Reading a Binding Site by Mutation: A Nanobody Against Ferrous Iron Transport Protein A

How do you grip a surface that is greasy in one spot and charged in the next? The target is ferrous iron transport protein A from Actinomycetes, or possibly one domain of it. The site holds several tryptophans, a run of aspartates, and a stretch where glutamate, histidine and arginine sit side by side. A binder must cover flat aromatic rings while matching charges of both signs. Ours is a nanobody, a single antibody domain that reaches out with three loops, CDR1, CDR2 and CDR3.

Every structure and every outcome here is computed, not measured: a structure prediction model scores the interface of each variant, and better or worse means a shift in that score.

Target sequence: MRQDWPAGALAAGSRVVVVRDPGWDGPWRNEFLGTIDAMGAPEPVEHRHARAGELAYWVTFDEPQYDGDGDGPYRKAWIWDRYLRPSP

Starting nanobody: QVQLVESGGGLVQAGDSLRLSCAASGRTLSTYKMGWFRQALGKEREFVAVINWITDKMYYTDSVKGRFTISRDNAKNTVYLQMNSLKPEDTAVYYCARAYGPVGPRYSDSDYYNYWGQGTQVTVSS

A model of the two together, with the target as the first chain:
Amino acid sequence: MRQDWPAGALAAGSRVVVVRDPGWDGPWRNEFLGTIDAMGAPEPVEHRHARAGELAYWVTFDEPQYDGDGDGPYRKAWIWDRYLRPSP
Amino acid sequence: QVQLVESGGGLVQAGDSLRLSCAASGRTLSTYKMGWFRQALGKEREFVAVINWITDKMYYTDSVKGRFTISRDNAKNTVYLQMNSLKPEDTAVYYCARAYGPVGPRYSDSDYYNYWGQGTQVTVSS
Repeated sequence: MRQDWPAGALAAGSRVVVVRDPGWDGPWRNEFLGTIDAMGAPEPVEHRHARAGELAYWVTFDEPQYDGDGDGPYRKAWIWDRYLRPSP
Repeated sequence: QVQLVESGGGLVQAGDSLRLSCAASGRTLSTYKMGWFRQALGKEREFVAVINWITDKMYYTDSVKGRFTISRDNAKNTVYLQMNSLKPEDTAVYYCARAYGPVGPRYSDSDYYNYWGQGTQVTVSS
């Protein structure tokens, strides 16, 4: 089950920055660093604003984060590919 | 895919109580927020209540505060809406909504949610 990693997807352990998206603003108060988590493979997002086949990933955060509703702290979340950039 | 199945709707009199249930079935994903919207005949769908599955924070629209209580059962992947002191203006189709990750800025916007049920009718007669 967890070994069904899609071809071309970011690998578990990859470092990422969670960023805003100009076309559909992100749900987080800040941009922040994290790591792709192996707890589950990336899966397609089923949402009218997602691009066809757009994946979402489990990401573990370097620092606790708060969402746009002020809820938190979160230490990991399911994050759409559009909000992810590779980090050194 | 994930399906949401509402139950517990019906015809009741003003002052009565009802309990709605919504169970998620199919492929299981971690729930972020899950809750209820409603749509009365001739009106737009409106936010009713939501529970944050991670923090247990709960939000309600003003017209139901003190009368409705949202709750959850993690083992059953189910959310409940206990509706007390029902009024005729509560008459609507009630829709279950689920997000497994934040997708927009506000929980009260219907675009926030990934999955929706088919709805269950609640009718409150005077």

Residues are numbered straight along each chain, not by an antibody scheme. In the starting model, binder K33 (CDR1) forms salt bridges with target D67, D69 and D71. N52 and Y59 (CDR2) hydrogen-bond to D71, and N52 also to Y74. In CDR3, Y100 lies on W78, and D111 pairs with R48. Each step below mutates the incumbent, the best design so far.

1. Evaluate Y32M + Y113Q: better binder, worse binder, or equivalent? In the incumbent, Y32 (CDR1) hydrogen-bonds to target D67 and packs against Y74, while Y113 (CDR3) only grazes H47. Worse binder, by prediction, and the incumbent stays. The model finds no pose it trusts, so there are no new contacts to read. Methionine cannot replace tyrosine's hydrogen bond to D67, which may be part of the cost, but the mutations are not separated.

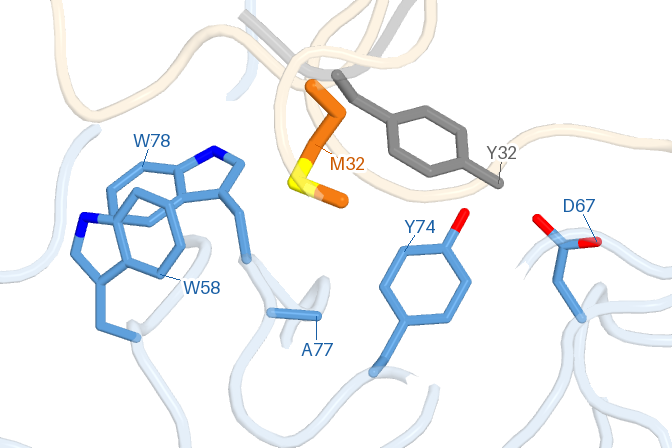
Y32M near target residues D67, Y74 and W78, with the old side chain in gray, the new one in orange and the target in blue. In every panel, a dashed line is a polar contact in that particular model; only those that persist from model to model count as bonds in the text.

2. If we swap in N52L + Y107D + Y113L, does the binder hold onto the target any differently? N52 (CDR2) hydrogen-bonds to target D71 and Y74. Y107 (CDR3) packs on D69 and bonds to it through its backbone, and Y113 sits at the edge of H47. Yes: it is predicted to lose hold badly, and the incumbent stays. Again no reliable pose emerges. Leucine gives up N52's hydrogen bonds and Y107D sets an acid beside an acid, so either could contribute.

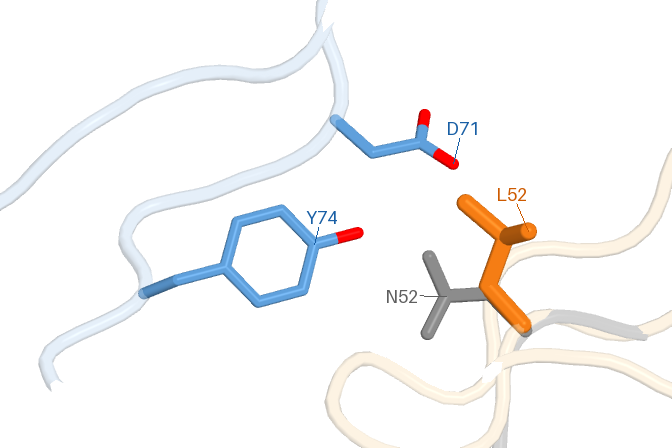
N52L laid onto the earlier design's pose, near target residues D71 and Y74.

3. If the P102A + Y112M variant were made, would it lose grip on the target? Both positions are in CDR3. P102 packs on target P27 and W28, and Y112 lightly touches H47 and D69. No, its predicted grip stays about the same, and the incumbent is kept. A102 now shares a backbone-to-backbone hydrogen bond with W78, M112 touches what Y112 did, and binder P105 settles on W24. These gains may offset the lost proline packing.

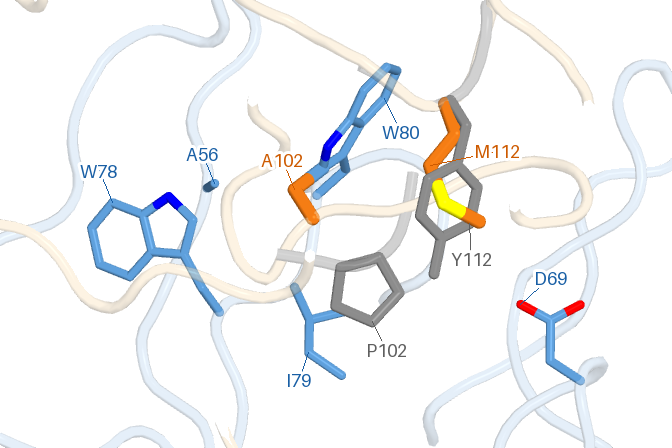
P102A and Y112M, with the old binder laid onto the new pose, near target residues D69, W78 and W80.

4. Tell me whether I54F affects how the binder binds the target. I54 (CDR2) packs on target Y74, and phenylalanine would offer that ring a larger, aromatic partner. It seems to: predicted binding weakens, and the incumbent stays. The model settles on no dependable pose. Perhaps the bulkier side chain does not fit here, though without a pose that remains a guess.

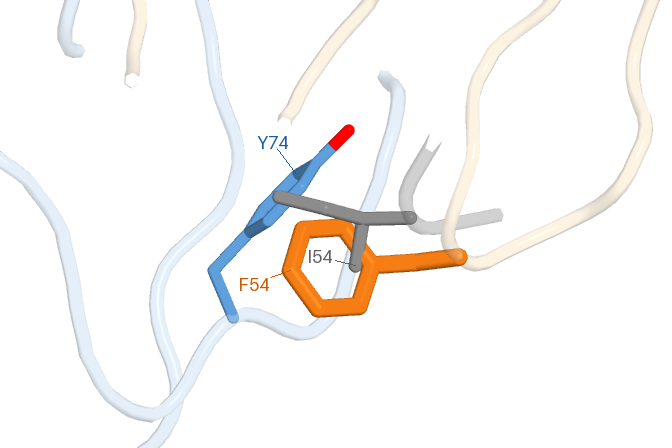
I54F near target residue Y74.

5. Where does the Y100D variant land relative to the incumbent? Y100 (CDR3) lays its ring on target W78, and the mutation trades that ring for a small, charged side chain. Above it, by prediction, so Y100D is carried forward. D100 makes only slight contact with W78 and W80, while binder S30 (CDR1) now packs on W78. The smaller residue may leave room for CDR1 to approach, but the contacts alone do not fully explain the gain.

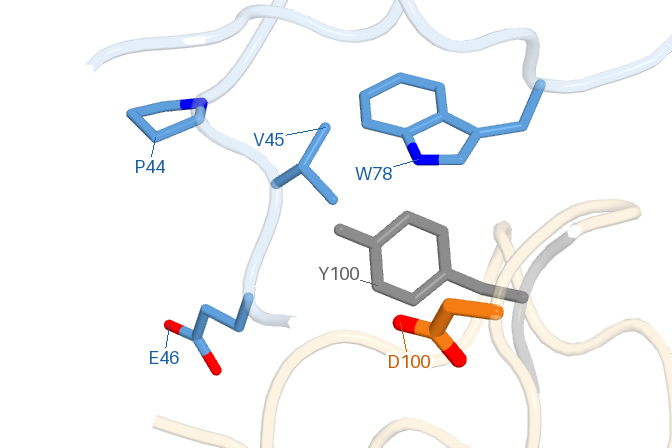
Y100D near target residues P44, V45, E46 and W78.

6. Evaluate D100Y + Y112E: better binder, worse binder, or equivalent? The first mutation restores the original tyrosine where D100 brushes W78 and W80. The second replaces Y112, which in the incumbent packs on target W24, with an acid. Much worse binder, by prediction, and the incumbent stays. No pose is trustworthy. Step 5 already ranks tyrosine below aspartate at 100. Y112E also gives up an aromatic partner for W24, but its share of the loss is unknown.

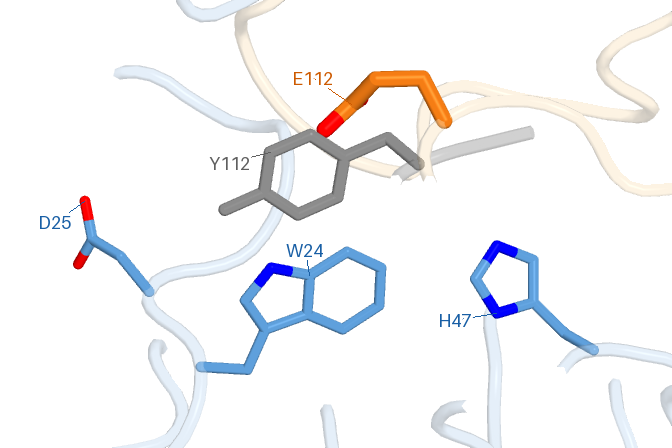
Y112E near target residues W24, D25 and H47.

7. Does swapping in G104L + D111A + Y115K change how the binder holds the target? All three lie in CDR3. G104 skims D25, G26 and P27. D111 forms a salt bridge with target R48, hydrogen-bonds to H49, packs on W24 and bonds to H47 through its backbone. Y115 hydrogen-bonds to E46 and packs on it. Yes, the model expects a large loss of hold, and the incumbent stays. No firm pose results. Alanine cannot form D111's salt bridge, a likely contributor, but the trio cannot be untangled.

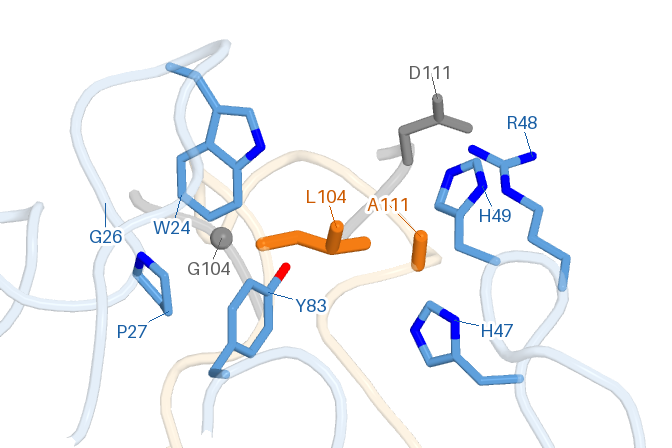
D111A and G104L near target residues W24, P27, H47, R48 and H49.

8. Would a T55A + Y113K variant lose its grip? T55 (CDR2) packs on target G72, and Y113 makes marginal contact with H47. Yes, its grip is predicted to loosen greatly, and the incumbent stays. The model cannot place the variant with confidence. Y113K brings a positive charge close to target R48, which may be unwelcome, yet T55A could matter too.

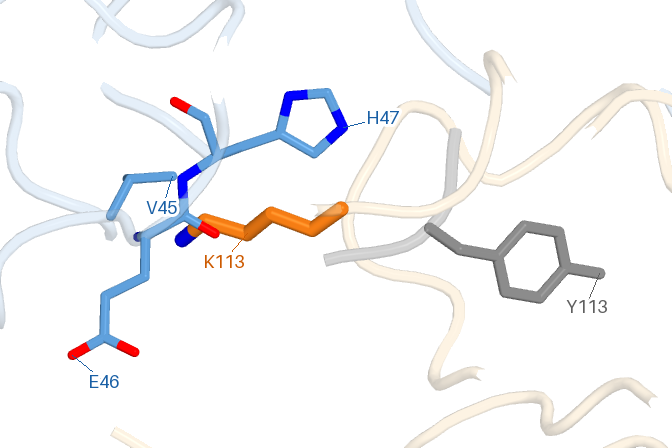
Y113K laid onto the earlier design's pose, near target residues V45, E46 and H47.

9. Tell me whether Y107L, on its own, affects binding. Y107 packs on target D69 and hydrogen-bonds to it through its backbone. It seems to: predicted binding weakens, and the incumbent stays. L107 keeps both listed contacts, so the contact list does not explain the drop. One inference is that leucine lacks tyrosine's polar hydroxyl, which may suit these acidic surroundings.

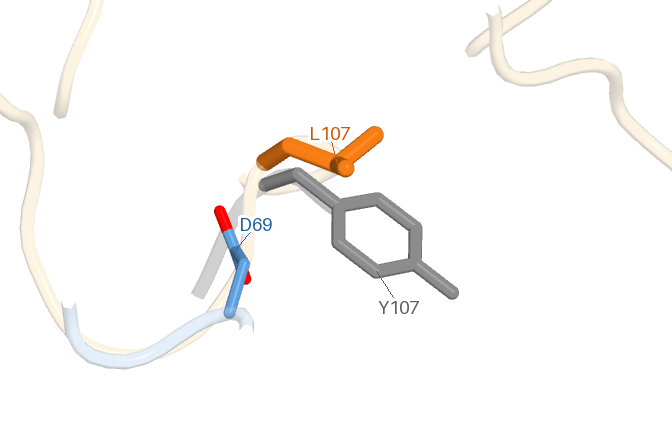
Y107L near target residue D69.

10. Where does I54T + Y115D land? I54 packs on target Y74, and Y115 packs on E46 and hydrogen-bonds to it. Above the incumbent, by prediction, so both mutations are carried forward. T54 still packs on Y74, while D115 makes no lasting contact. Elsewhere, binder L29 and S30 pack on W58 and D100 hydrogen-bonds to W78, though Y107 loses its backbone bond to D69. The new CDR1 packing may help, but credit cannot be divided between the two mutations.

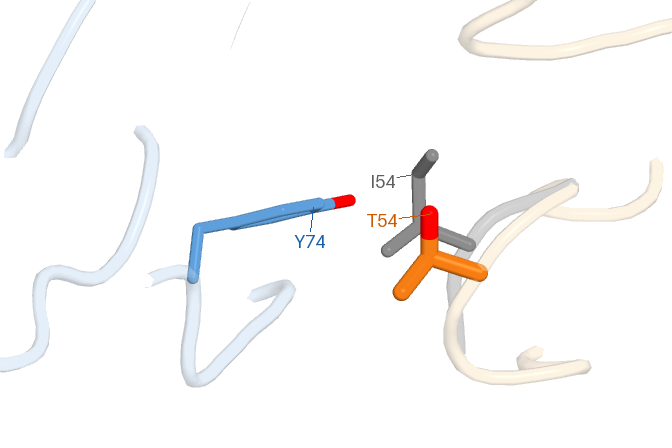
I54T near target residue Y74.

11. Evaluate Y107I: better, worse or equivalent? In the new incumbent, Y107 still packs on target D69. Worse binder, by prediction, and the incumbent stays. I107 scarcely reaches D69, and binder P105 comes away from W24. Like leucine, isoleucine has neither the ring nor the hydroxyl, and here the packing visibly thins as well.

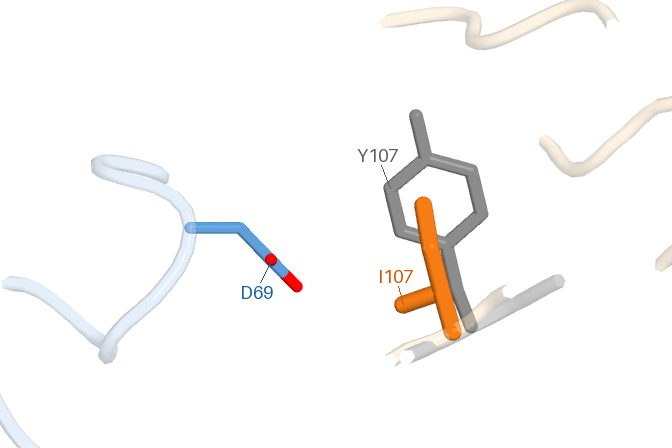
Y107I near target residue D69.

12. If we swap in L29F + Y107F, does the hold change? L29 (CDR1) packs on target M39 and W58, and Y107 packs on D69. Yes, it is predicted to lose hold, and the incumbent stays. F29 spreads over E43, W58 and W78, and F107 still packs on D69, but D100 loses its hydrogen bond to W78. More aromatic contact does not rescue the pair. F107 keeps the ring and lacks only the hydroxyl, which may matter, though L29F is not ruled out.

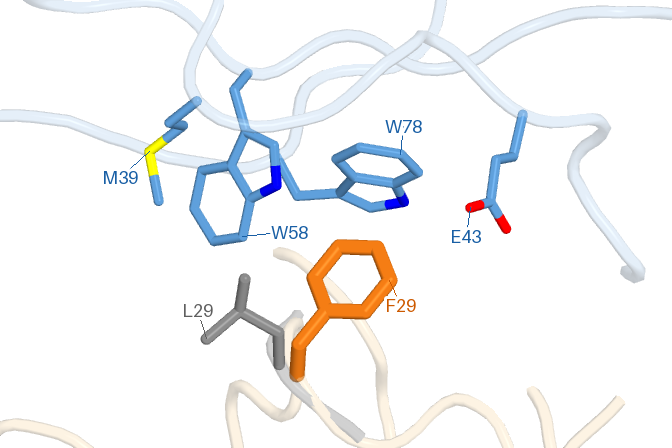
L29F near target residues M39, E43, W58 and W78.

13. If L29R were made, would it lose grip? The mutation swaps a greasy side chain on target M39 and W58 for a long, positive one. No, its predicted grip stays about the same, and the incumbent is kept. R29 hydrogen-bonds to the backbone of M39, binder Y32 gains a hydrogen bond to Y74, and N114 packs on H47. These polar gains plausibly balance the lost packing.

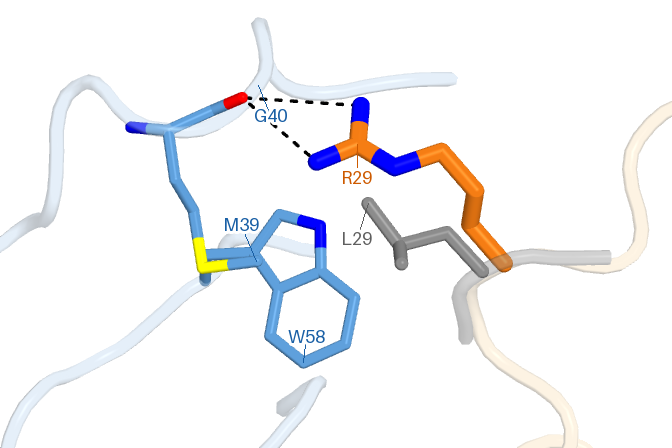
L29R near target residues M39, G40 and W58.

14. Does Y107W affect how the binder binds? It offers target D69 a larger ring than tyrosine's. It appears to: predicted binding weakens greatly, and the incumbent stays. W107 still packs on D69, but binder K33 loses its salt bridge with D67 and D100 its hydrogen bond to W78. P105 moves from W24 to G68 while Y112 packs on W24. Tryptophan's extra bulk may disturb these neighbors.

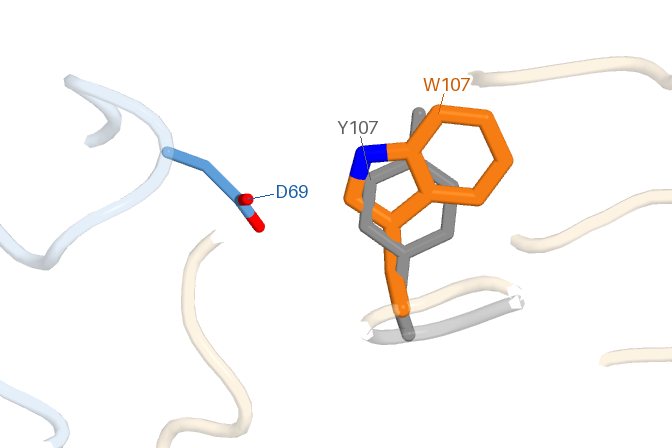
Y107W near target residue D69.

15. Where does L29Y + D111N land? L29 packs on target M39 and W58. D111 forms a salt bridge with R48, hydrogen-bonds to H49 and packs on it, and bonds to H47 through its backbone. Far below the incumbent, by prediction, so the incumbent stays. Y29 hydrogen-bonds to E43 and packs on W58. N111 keeps the backbone bond and hydrogen-bonds to R48, but loses H49, and K33 loses its salt bridge with D67. Neutral asparagine cannot form a salt bridge with R48, a plausible part of the loss.

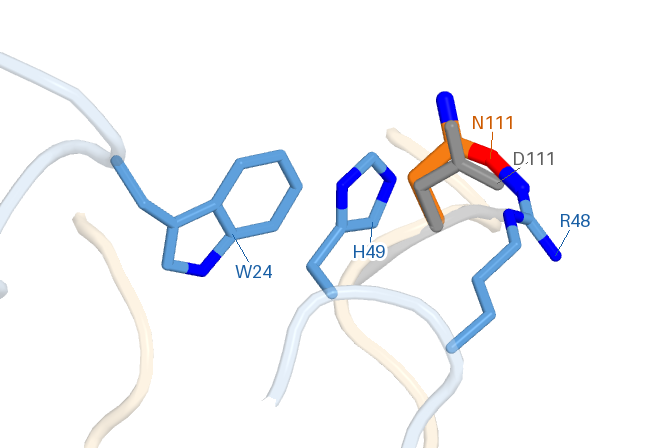
D111N near target residues W24, R48 and H49.

16. Evaluate S30K + K33R: better, worse or equivalent? Both are in CDR1. S30 packs on target W58 and W78, and K33 forms salt bridges with D67 and D71. Better binder, by prediction, so both are carried forward. K30 keeps the tryptophan packing and adds a salt bridge with E43, while R33 pairs with D67, D69 and D71. Positive charge facing acids is the likely reason, though the shares are unknown.

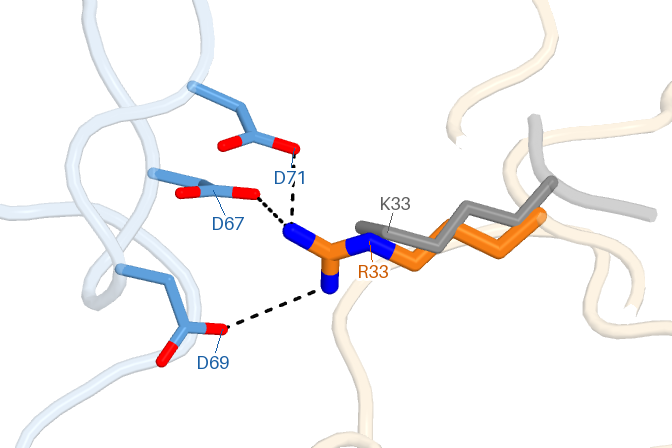
K33R near target residues D67, D69 and D71.

17. Does P105Y + D111H + Y113Q change the hold? P105 lightly touches target W24, D111 holds R48 and H49 as before, and Y113 bonds to H47 through its backbone. Yes, a large loss of hold is predicted, and the incumbent stays. Y105 packs on D25, G68 and D69, and Q113 packs on H47, but H111 turns up against W24 and D25, and R33 loses D71. Losing the acid that pairs with R48 may outweigh the new packing, though the three arrive together.

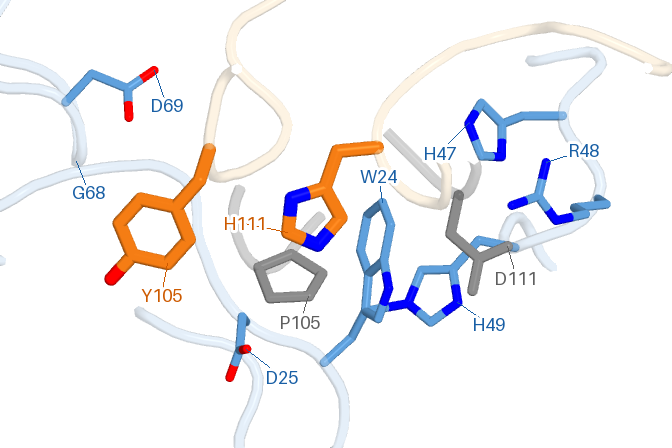
D111H and P105Y near target residues W24, D25, R48, H49 and D69.

18. Would Y32H + N52H loosen the grip? Y32 hydrogen-bonds to target D67 and packs on D67 and Y74. N52 hydrogen-bonds to D71 and Y74 and packs on D71. Yes, the grip is predicted to loosen greatly, and the incumbent stays. No pose can be relied on. Histidine can hydrogen-bond too, so polarity alone is apparently not enough; its different size and shape may be at fault.

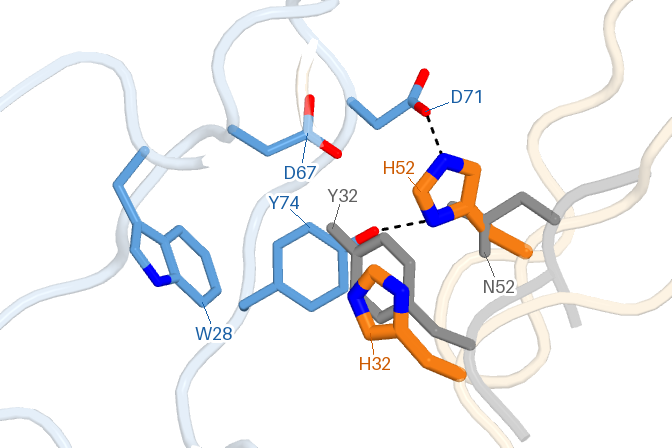
N52H and Y32H near target residues W28, D67, D71 and Y74.

19. Tell me whether T31I + M58T + D109S affects binding. These sit in or beside CDR1, CDR2 and CDR3 in turn, and none holds a steady contact with the target. It seems to: predicted binding improves, and all three are carried forward. The new residues do not touch the target either, and Y32 even loses its packing on D67. The contacts do not explain this gain.

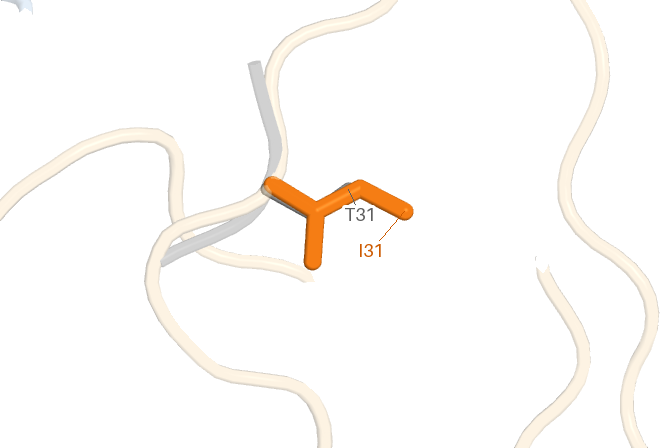
T31I, with no target residue close enough to be drawn.

The last incumbent is therefore the best design overall. It carries S30K, T31I, K33R, I54T, M58T, Y100D, D109S and Y115D, and is predicted to bind far better than the start.

Final nanobody: QVQLVESGGGLVQAGDSLRLSCAASGRTLKIYRMGWFRQALGKEREFVAVINWTTDKTYYTDSVKGRFTISRDNAKNTVYLQMNSLKPEDTAVYYCARADGPVGPRYSSSDYYNDWGQGTQVTVSS

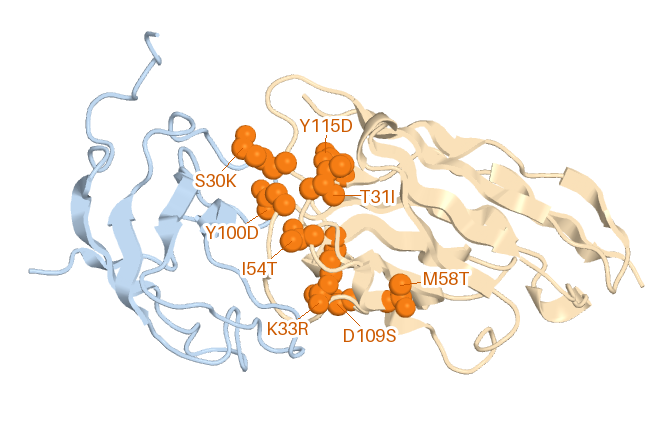
The whole final complex, with the target in pale blue, the binder in pale orange and the side chains that differ from the start as orange spheres.

What does this target want from a binder? The predictions favor positive charge in CDR1: arginine at 33 facing D67, D69 and D71, and lysine at 30 reaching E43 while lying on W58 and W78. They favor keeping Y32 and N52, which hydrogen-bond to the acids and to Y74; every replacement tried there ranks lower, though always in company. At 54, a modest side chain such as threonine suits Y74, and phenylalanine does not.

In CDR3, aspartate beats tyrosine at 100 beside W78 and W80. Tyrosine is the clear choice at 107 against D69, since leucine, isoleucine and tryptophan each lose on their own. An acid at 111 answers R48; alanine, asparagine and histidine all fall in heavily losing combinations. Positions 29 and 102 look more forgiving: L29R holds even, as does P102A alongside Y112M.

Avoid assuming that more aromatic surface means better binding, even among tryptophans, and be wary of removing a charge that already has a partner. Finally, leave room for surprise: step 19 gains through residues that never touch the target.